# Mutating a nanobody against ribokinase

The target is ribokinase from Gammaproteobacteria, possibly a single domain of it: MQNAGSLVVLGSINADHILNLQSFPTPGETVTGNHYQVAFGGKGANQAVAAGRSGANIAFIACTGDDSIGESVRQQLATDNIDITPVSVIKGESTGVALIFVNGEGENVIGIHAGANAALSRRWWKRNVSVLPTRQHY

The starting nanobody, numbered sequentially rather than by an antibody scheme: QVQLVESGGGLVQAGGSLRLSCAASGIIFSKMGMAWYRQDPGKQRALVARISTVGVALYDDSVKGRFTISRDNAKNTVHLQMNSLKPEDTAVYYCNAWDFKRNQNYWGQGTQVTVSS

Here is the predicted structure of the unmutated complex.
């Protein structure tokens, strides 16, 4: 498709652990859900995938852990034709996680742990990035 | 047949500069992530610098501000400009090409860099 260009996305990667249940537990309660899935998410990853599927050449600057979930996310992104060369693997860290409960009415409650995504807020990446993320309209 | 041929290594005094080059053939260079690794005796190869297909570079903390990775997709070459060299930079340096879509890595034979005090 014409109009595809080169883009650089900077952002988060999460593993979303989604449990469907009828009602949210109250403190101290155990509730059994009826469906569980892990999906790859994060605002940066979702943006990169959407742009890649639209034909753009995408390089993704992000961080994952050295865990099996991180490896799976990196492989899935590469399969979606995203240049993962700038995805850093942070040794000794877990990949970011979102724990998501979805009730019978479709409402959700979410807890998160940044995991390796916290490395993007540390100063080390600022000195290693040659492309500015402020060119968002192209 | 994939070939990565490094050049530019050698002996240099501390504070000096070297420029490593890697010429690639047998790959679709413009689709590869390119990198330089180093290896100390008895250790695994460690990433020094990596450059994406679109020119985004990442550096190990020990070399940032001193080393610069660059690539020329028209000439199928990747370079490592090494400034302000220290004795700790002494190692064998390897060129790496990464087909990230297929998770396939290709390696050069390495070039020795020796920094004397």
């Amino acid at each position: 498709m014409q109009n595809a260009g080169s883009l650089v996305v900077l952002g988060s990667i999460n593993a979303d652990h989604i449990l469907n249940l009828q009602s949210f537990p109250t403190p101290g309660e155990t509730v059994t859900g009826n469906h569980y899935q892990v999906a790859f998410g994060g605002k940066g990853a979702n943006q990169a995938v959407a742009a890649g599927r639209s034909g753009a050449n995408i390089a993704f600057i992000a961080c994952t852990g050295d865990d099996s979930i991180g490896e799976s996310v990196r492989q899935q992104l590469a399969t979606d034709n995203i240049d993962i060369t700038p995805v850093s693997v942070i040794k000794g860290e877990s990949t970011g996680v979102a724990l998501i409960f979805v009730n019978g009415e479709g409402e959700n409650v979410i807890g998160i742990h940044a995991g390796a995504n916290a490395a993007l807020s540390r100063r080390w990446w600022k000195r290693n990035v040659s492309v500015l993320p402020t060119r968002q309209h192209y | 047949q994939v070939q990565l041929v490094e050049s530019g290594g050698g002996l240099v005094q501390a504070g000096g500069s070297l420029r490593l080059s890697c010429a690639a053939s047998g790959i679709i260079f413009s689709k590869m992530g390119m990198a330089w690794y180093r290896q100390d005796p008895g250790k695994q190869r460690a990433l020094v610098a990596r450059i994406s297909t679109v020119g985004v570079a990442l550096y190990d903390d020990s070399v940032k501000g001193r080393f610069t990775i660059s690539r020329d997709n028209a000439k199928n070459t990747v370079h490592l400009q090494m400034n302000s060299l220290k004795p700790e930079d002494t190692a064998v340096y390897y060129c790496n090409a990464w087909d990230f879509k297929r998770n396939q890595n290709y390696w050069g034979q390495g070039t020795q860099v020796t920094v004397s005090s």

The nanobody's CDR2 lies across target Asp83, Thr85 and Pro86 and reaches the nonpolar strand residues Val8, Ile61 and Val131. Its CDR3 meets target Asp83 through Thr85. All structures and binding effects here are computed estimates that experiments would have to confirm.

## CDR2 and the surface around target Pro86

Q: What does V56H do to the starting design?

A: It is predicted to destabilize the complex greatly. Binder Val56 rests against target Val8, Ile61, Pro86 and Val131, whereas the mutant cannot be placed reliably. Histidine is probably too large and polar for this greasy patch.

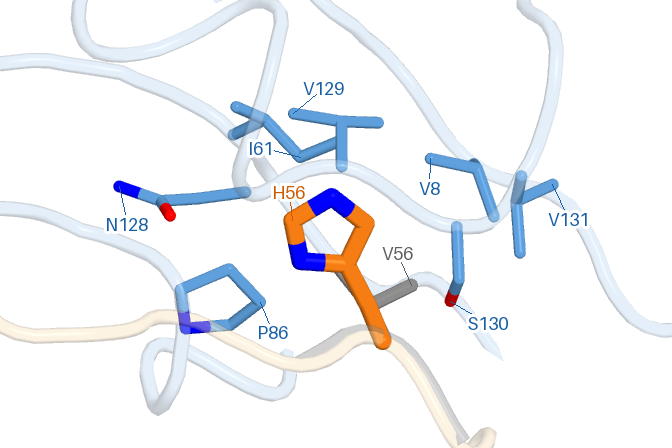
V56H laid onto the earlier pose near target Val8, Ile61 and Pro86, with the old side chain gray, the new one orange and target residues blue. In every panel, a dashed line is a polar contact in that particular model; the text follows the consensus of the predictions, so the two can differ.

Q: How do L58V, Y59F, F100L and N103D fare together?

A: The mutant ranks far lower than the current lead. Originally, binder Leu58 touches target Pro86, Tyr59 hydrogen-bonds through its backbone to target Asn128, Phe100 covers target Asp83 and Ile84, and Asn103 grazes target Gln75. No dependable arrangement remains, and no single mutation can be blamed.

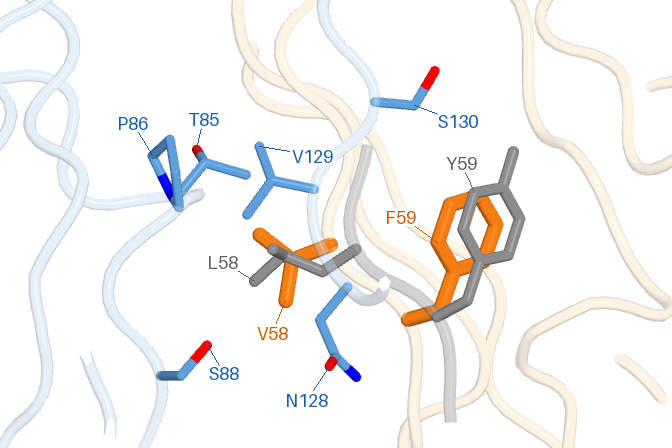
L58V and Y59F near target Pro86 and Asn128.

Q: What about L58P?

A: It scores below the current lead. Both leucine and proline touch target Pro86, so the contacts do not explain the drop. Proline may strain the binder's backbone.

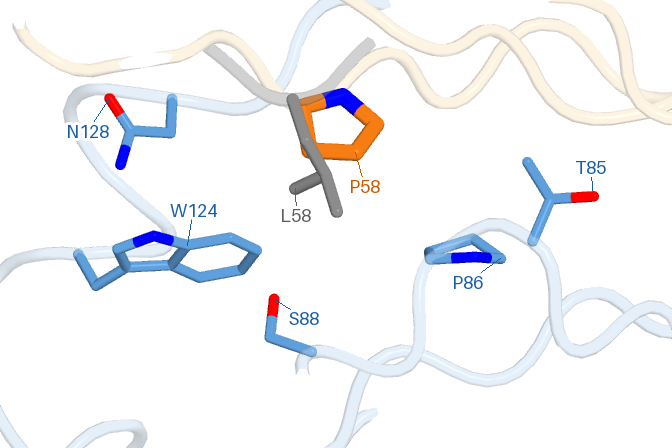
L58P beside target Pro86 and Trp124.

Q: What is the effect of T53N?

A: It is predicted to be very harmful. Binder Thr53 sits against target Asp83 and hydrogen-bonds to it through both backbone and side chain. The mutant's placement is uncertain, suggesting that asparagine, though also polar, cannot reproduce that geometry.

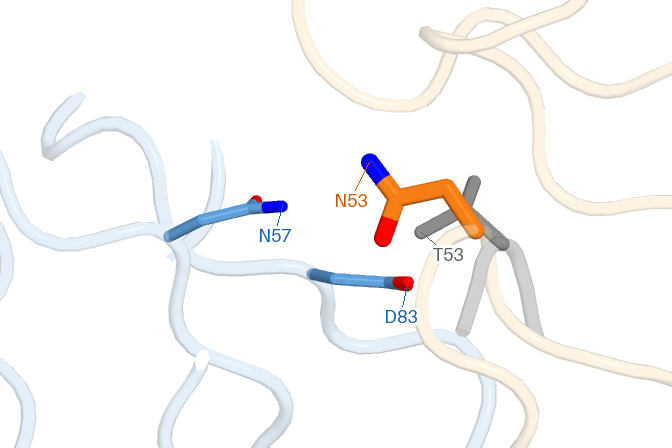
T53N with target Asn57 and Asp83.

Q: How does S52Y compare?

A: It ranks far worse. Binder Ser52 is tucked against target Thr85 and Pro86, probably leaving no room for an aromatic ring. The mutant finds no convincing fit.

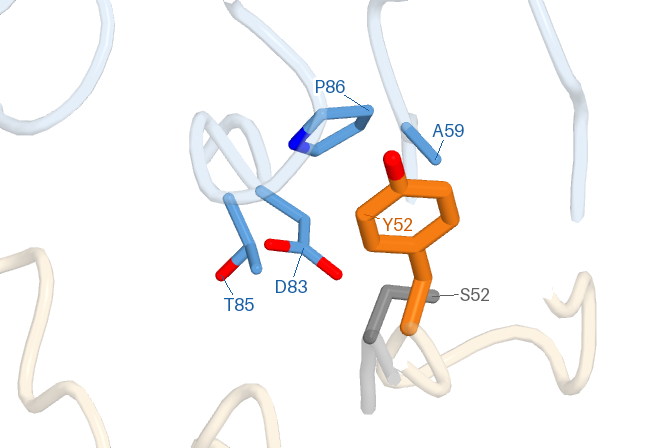
S52Y near target Thr85 and Pro86.

Q: And L58Y?

A: This mutation is predicted to be harmful. Binder Leu58 leans on target Pro86, while the tyrosine version has no reliable placement. A rigid ring may suit this space less well than leucine.

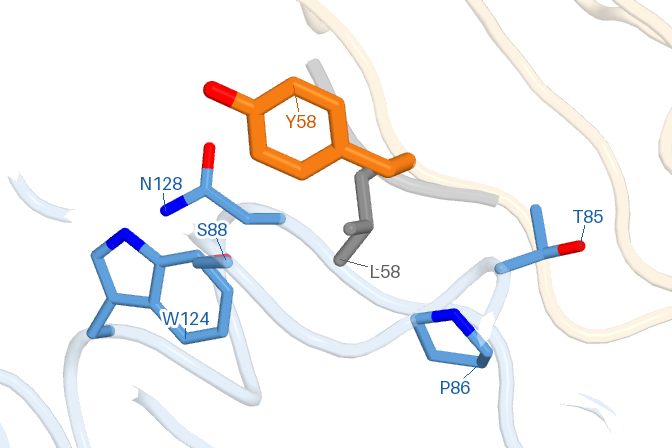
L58Y near target Pro86, Ser88 and Trp124.

## The CDR2 turn and neighboring loops

Q: What happens with G55Q?

A: It ranks about level with the current lead and is not kept. Binder Gly55 only brushes target Ser130. Glutamine contacts target Leu132 and forms a backbone-to-backbone hydrogen bond with it, but added contacts need not improve a design.

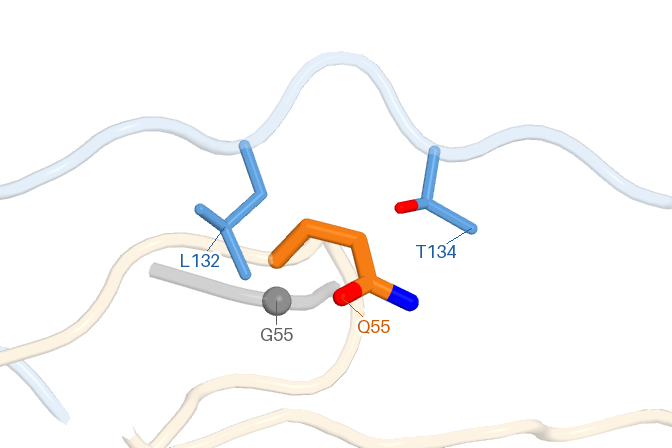
G55Q with target Leu132 and Thr134.

Q: What comes of combining S52E, V54L, A57P and Y59F?

A: The mutant scores far below the current lead, and its binding geometry is unresolved. Binder Val54 and Ala57 originally make only glancing contacts. Glutamate may crowd target Thr85 and Pro86, and proline removes a backbone hydrogen-bond donor near target Ser130, but these effects are not separated.

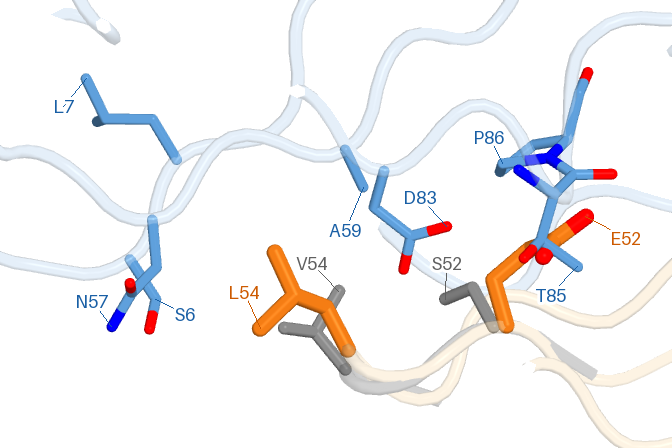
V54L and S52E laid onto the earlier pose near target Ala59, Asp83 and Pro86.

Q: What does G33L do in CDR1?

A: It is predicted to destabilize the complex severely. Binder Gly33 skims target Thr85, and with leucine the nanobody has no clear position. A side chain here may collide with the target or displace neighboring binder loops.

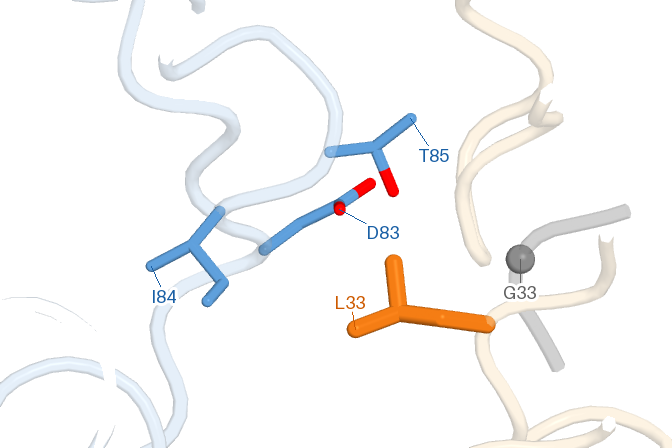
G33L near target Asp83, Ile84 and Thr85.

Q: Where does a mutant with T53H, V54K, A57Q and W98D rank?

A: It ranks far lower, with no trustworthy model of the complex. It replaces both binder Thr53, which hydrogen-bonds to target Asp83, and binder Trp98, which covers target Ile84 and Thr85. Either loss could matter, as could the other mutations.

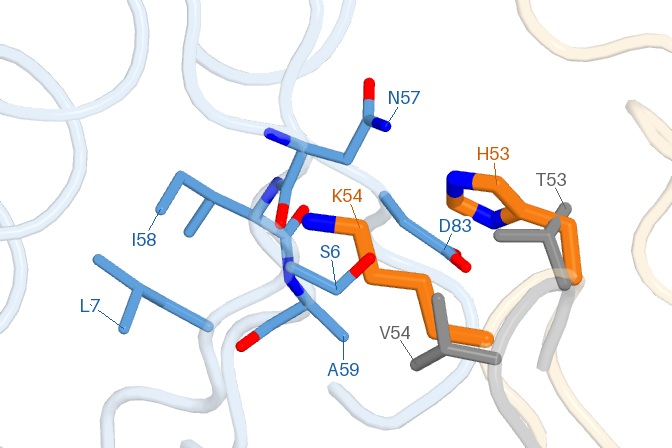
V54K and T53H laid onto the earlier pose near target Ser6, Ala59 and Asp83.

Q: What about A57Q alone?

A: It is predicted to be harmless but no better, so the starting design remains the current lead. Binder Ala57 lightly touches target Asn128 through Ser130, while glutamine lies against Ser130 and pairs with its backbone. A close approach of like charges, binder Lys64 and target Arg127, also disappears.

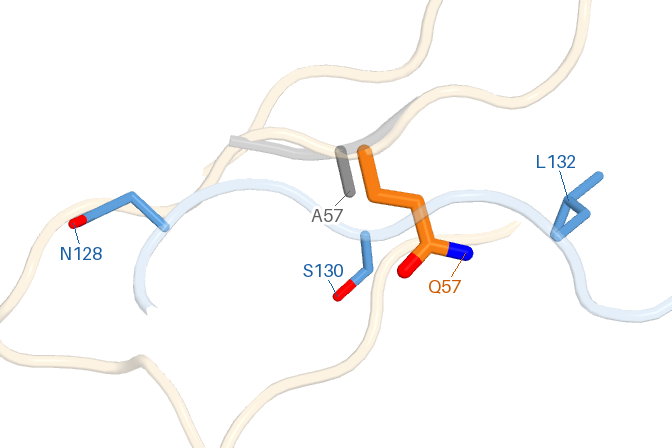
A57Q alongside target Asn128, Ser130 and Leu132.

Q: How does V54F fare?

A: It is predicted to stabilize the complex, and this mutant becomes the current lead. Binder Val54 scarcely reaches target Ser6, Ala59 and Asp83. Phenylalanine spreads over target Ser6, Asn57, Ile58 and Ala59, apparently filling space that valine leaves open. Elsewhere, binder Lys101 gains a hydrogen bond to target Asn81.

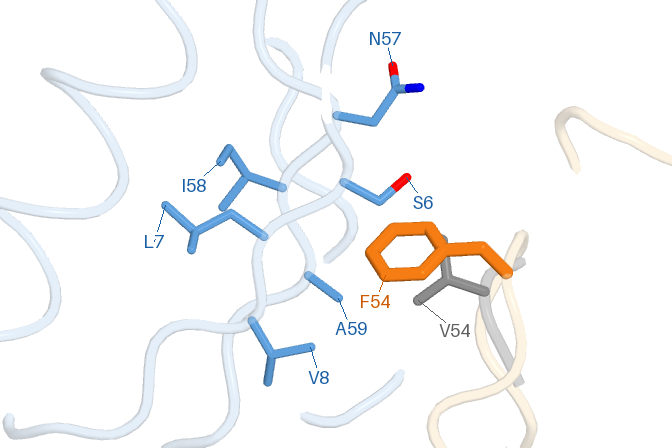
V54F with target Ser6, Asn57, Ile58 and Ala59.

## The flanks of CDR2 and the CDR3 loop

Q: With Phe54 in place, what does S52M do?

A: It ranks far worse than the current lead. Binder Ser52 fits against target Thr85 and Pro86, but the methionine mutant has no settled orientation. As with tyrosine, bulk is the likely problem.

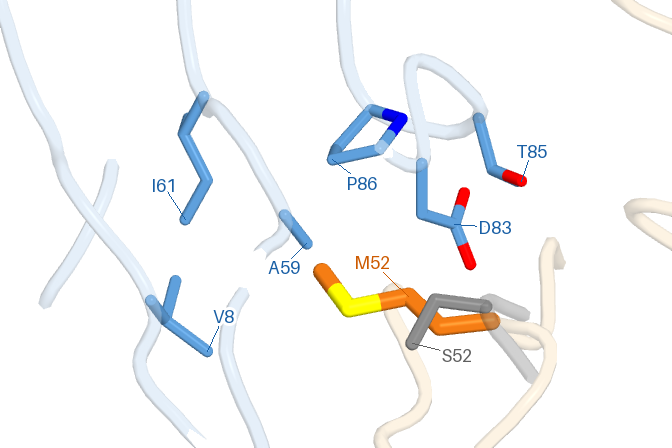
S52M near target Ile61, Thr85 and Pro86.

Q: What follows from Y59R?

A: It scores about the same and is set aside. Both residues pair with the backbone of target Asn128. Arginine loses another hydrogen bond to Asn128, but rests against it and bonds to the backbone of target Arg127, perhaps an even trade.

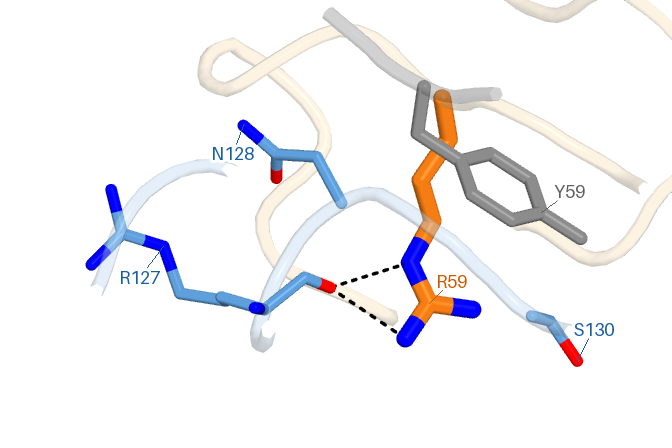
Y59R beside target Arg127 and Asn128.

Q: How does S52A compare?

A: It is predicted to be helpful and joins V54F in the current lead. Alanine touches target Thr85 and Pro86 just as serine does. Nearby, binder Ile51, Thr53 and Phe54 gain contacts with target Leu132, Asp83 and Leu7, respectively, while binder Leu58 loses touch with target Trp124. Removing the hydroxyl may let the loop settle more closely.

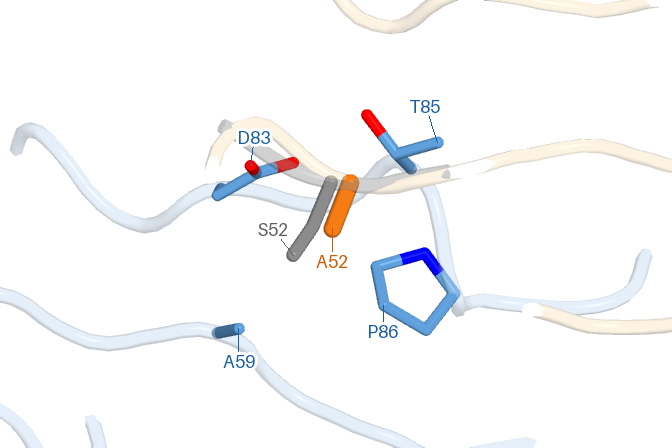
S52A with target Asp83, Thr85 and Pro86.

Q: What is the effect of K101R?

A: The ranking is essentially unchanged, and the current lead stays. Lysine and arginine, both long and positively charged, each hydrogen-bond to target Asn81.

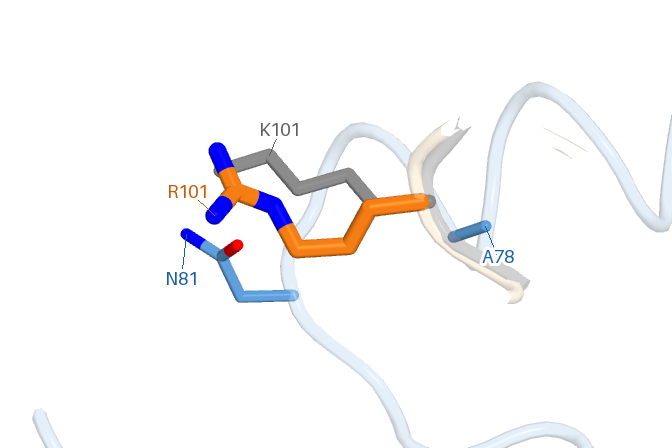
K101R near target Ala78 and Asn81.

Q: What do L58M, Y59R, W98F and K101R do together?

A: The mutant scores above the current lead and replaces it. Binder Met58 keeps leucine's contacts with target Pro86 and Val129 and also reaches Trp124. Binder Arg59 and Arg101 retain hydrogen bonds to target Asn128 and Asn81, respectively. Binder Phe98 stays on target Ile84, and binder Phe100 gains target Ile82. Binder positions 52 and 98 both lose target Thr85, and binder Lys64 leaves target Arg127.

Since Y59R and K101R each change little alone, L58M or W98F may be responsible, but neither is isolated and the mutations could act jointly.

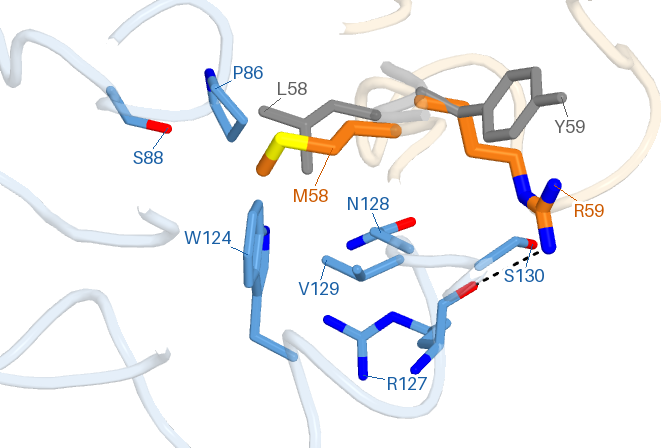
L58M and Y59R near target Pro86, Trp124, Asn128 and Val129.

## The whole interface

The best design carries S52A, V54F, L58M, Y59R, W98F and K101R. It ranks far higher than the start, and its interface is predicted with confidence.

Its sequence is: QVQLVESGGGLVQAGGSLRLSCAASGIIFSKMGMAWYRQDPGKQRALVARIATFGVAMRDDSVKGRFTISRDNAKNTVHLQMNSLKPEDTAVYYCNAFDFRRNQNYWGQGTQVTVSS

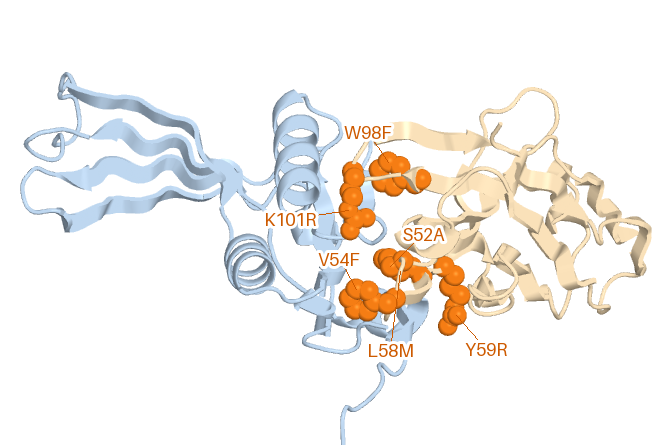
The final complex, with the target pale blue, the binder pale orange and side chains that differ from the start as orange spheres.

The predictions favor a binder whose CDR2 carries most of the interface. They prefer tiny alanine at position 52 against target Pro86, threonine at 53 bonding to target Asp83, an aromatic ring at 54 over target Ser6, Leu7 and Asn57 through Ala59, and compact valine at 56 on target Val8 and Ile61. Position 58 appears to suit a flexible nonpolar chain such as leucine or methionine.

Binder positions 55, 57 and 59 pair with target Leu132, Ser130 and Asn128 through their backbones, which may explain why they tolerate some side-chain changes. Binder Arg50 hydrogen-bonds to target Thr85, Val87 and Ser88, and binder Asp61 forms a salt bridge with target Arg127, though neither is tested by mutation. In CDR3, aromatic residues at 98 and 100 cover target Ile84, and lysine or arginine at 101 reaches target Asn81.

The predictions argue against bulk at binder positions 33 and 52, asparagine at 53, histidine at 56, and proline or tyrosine at 58.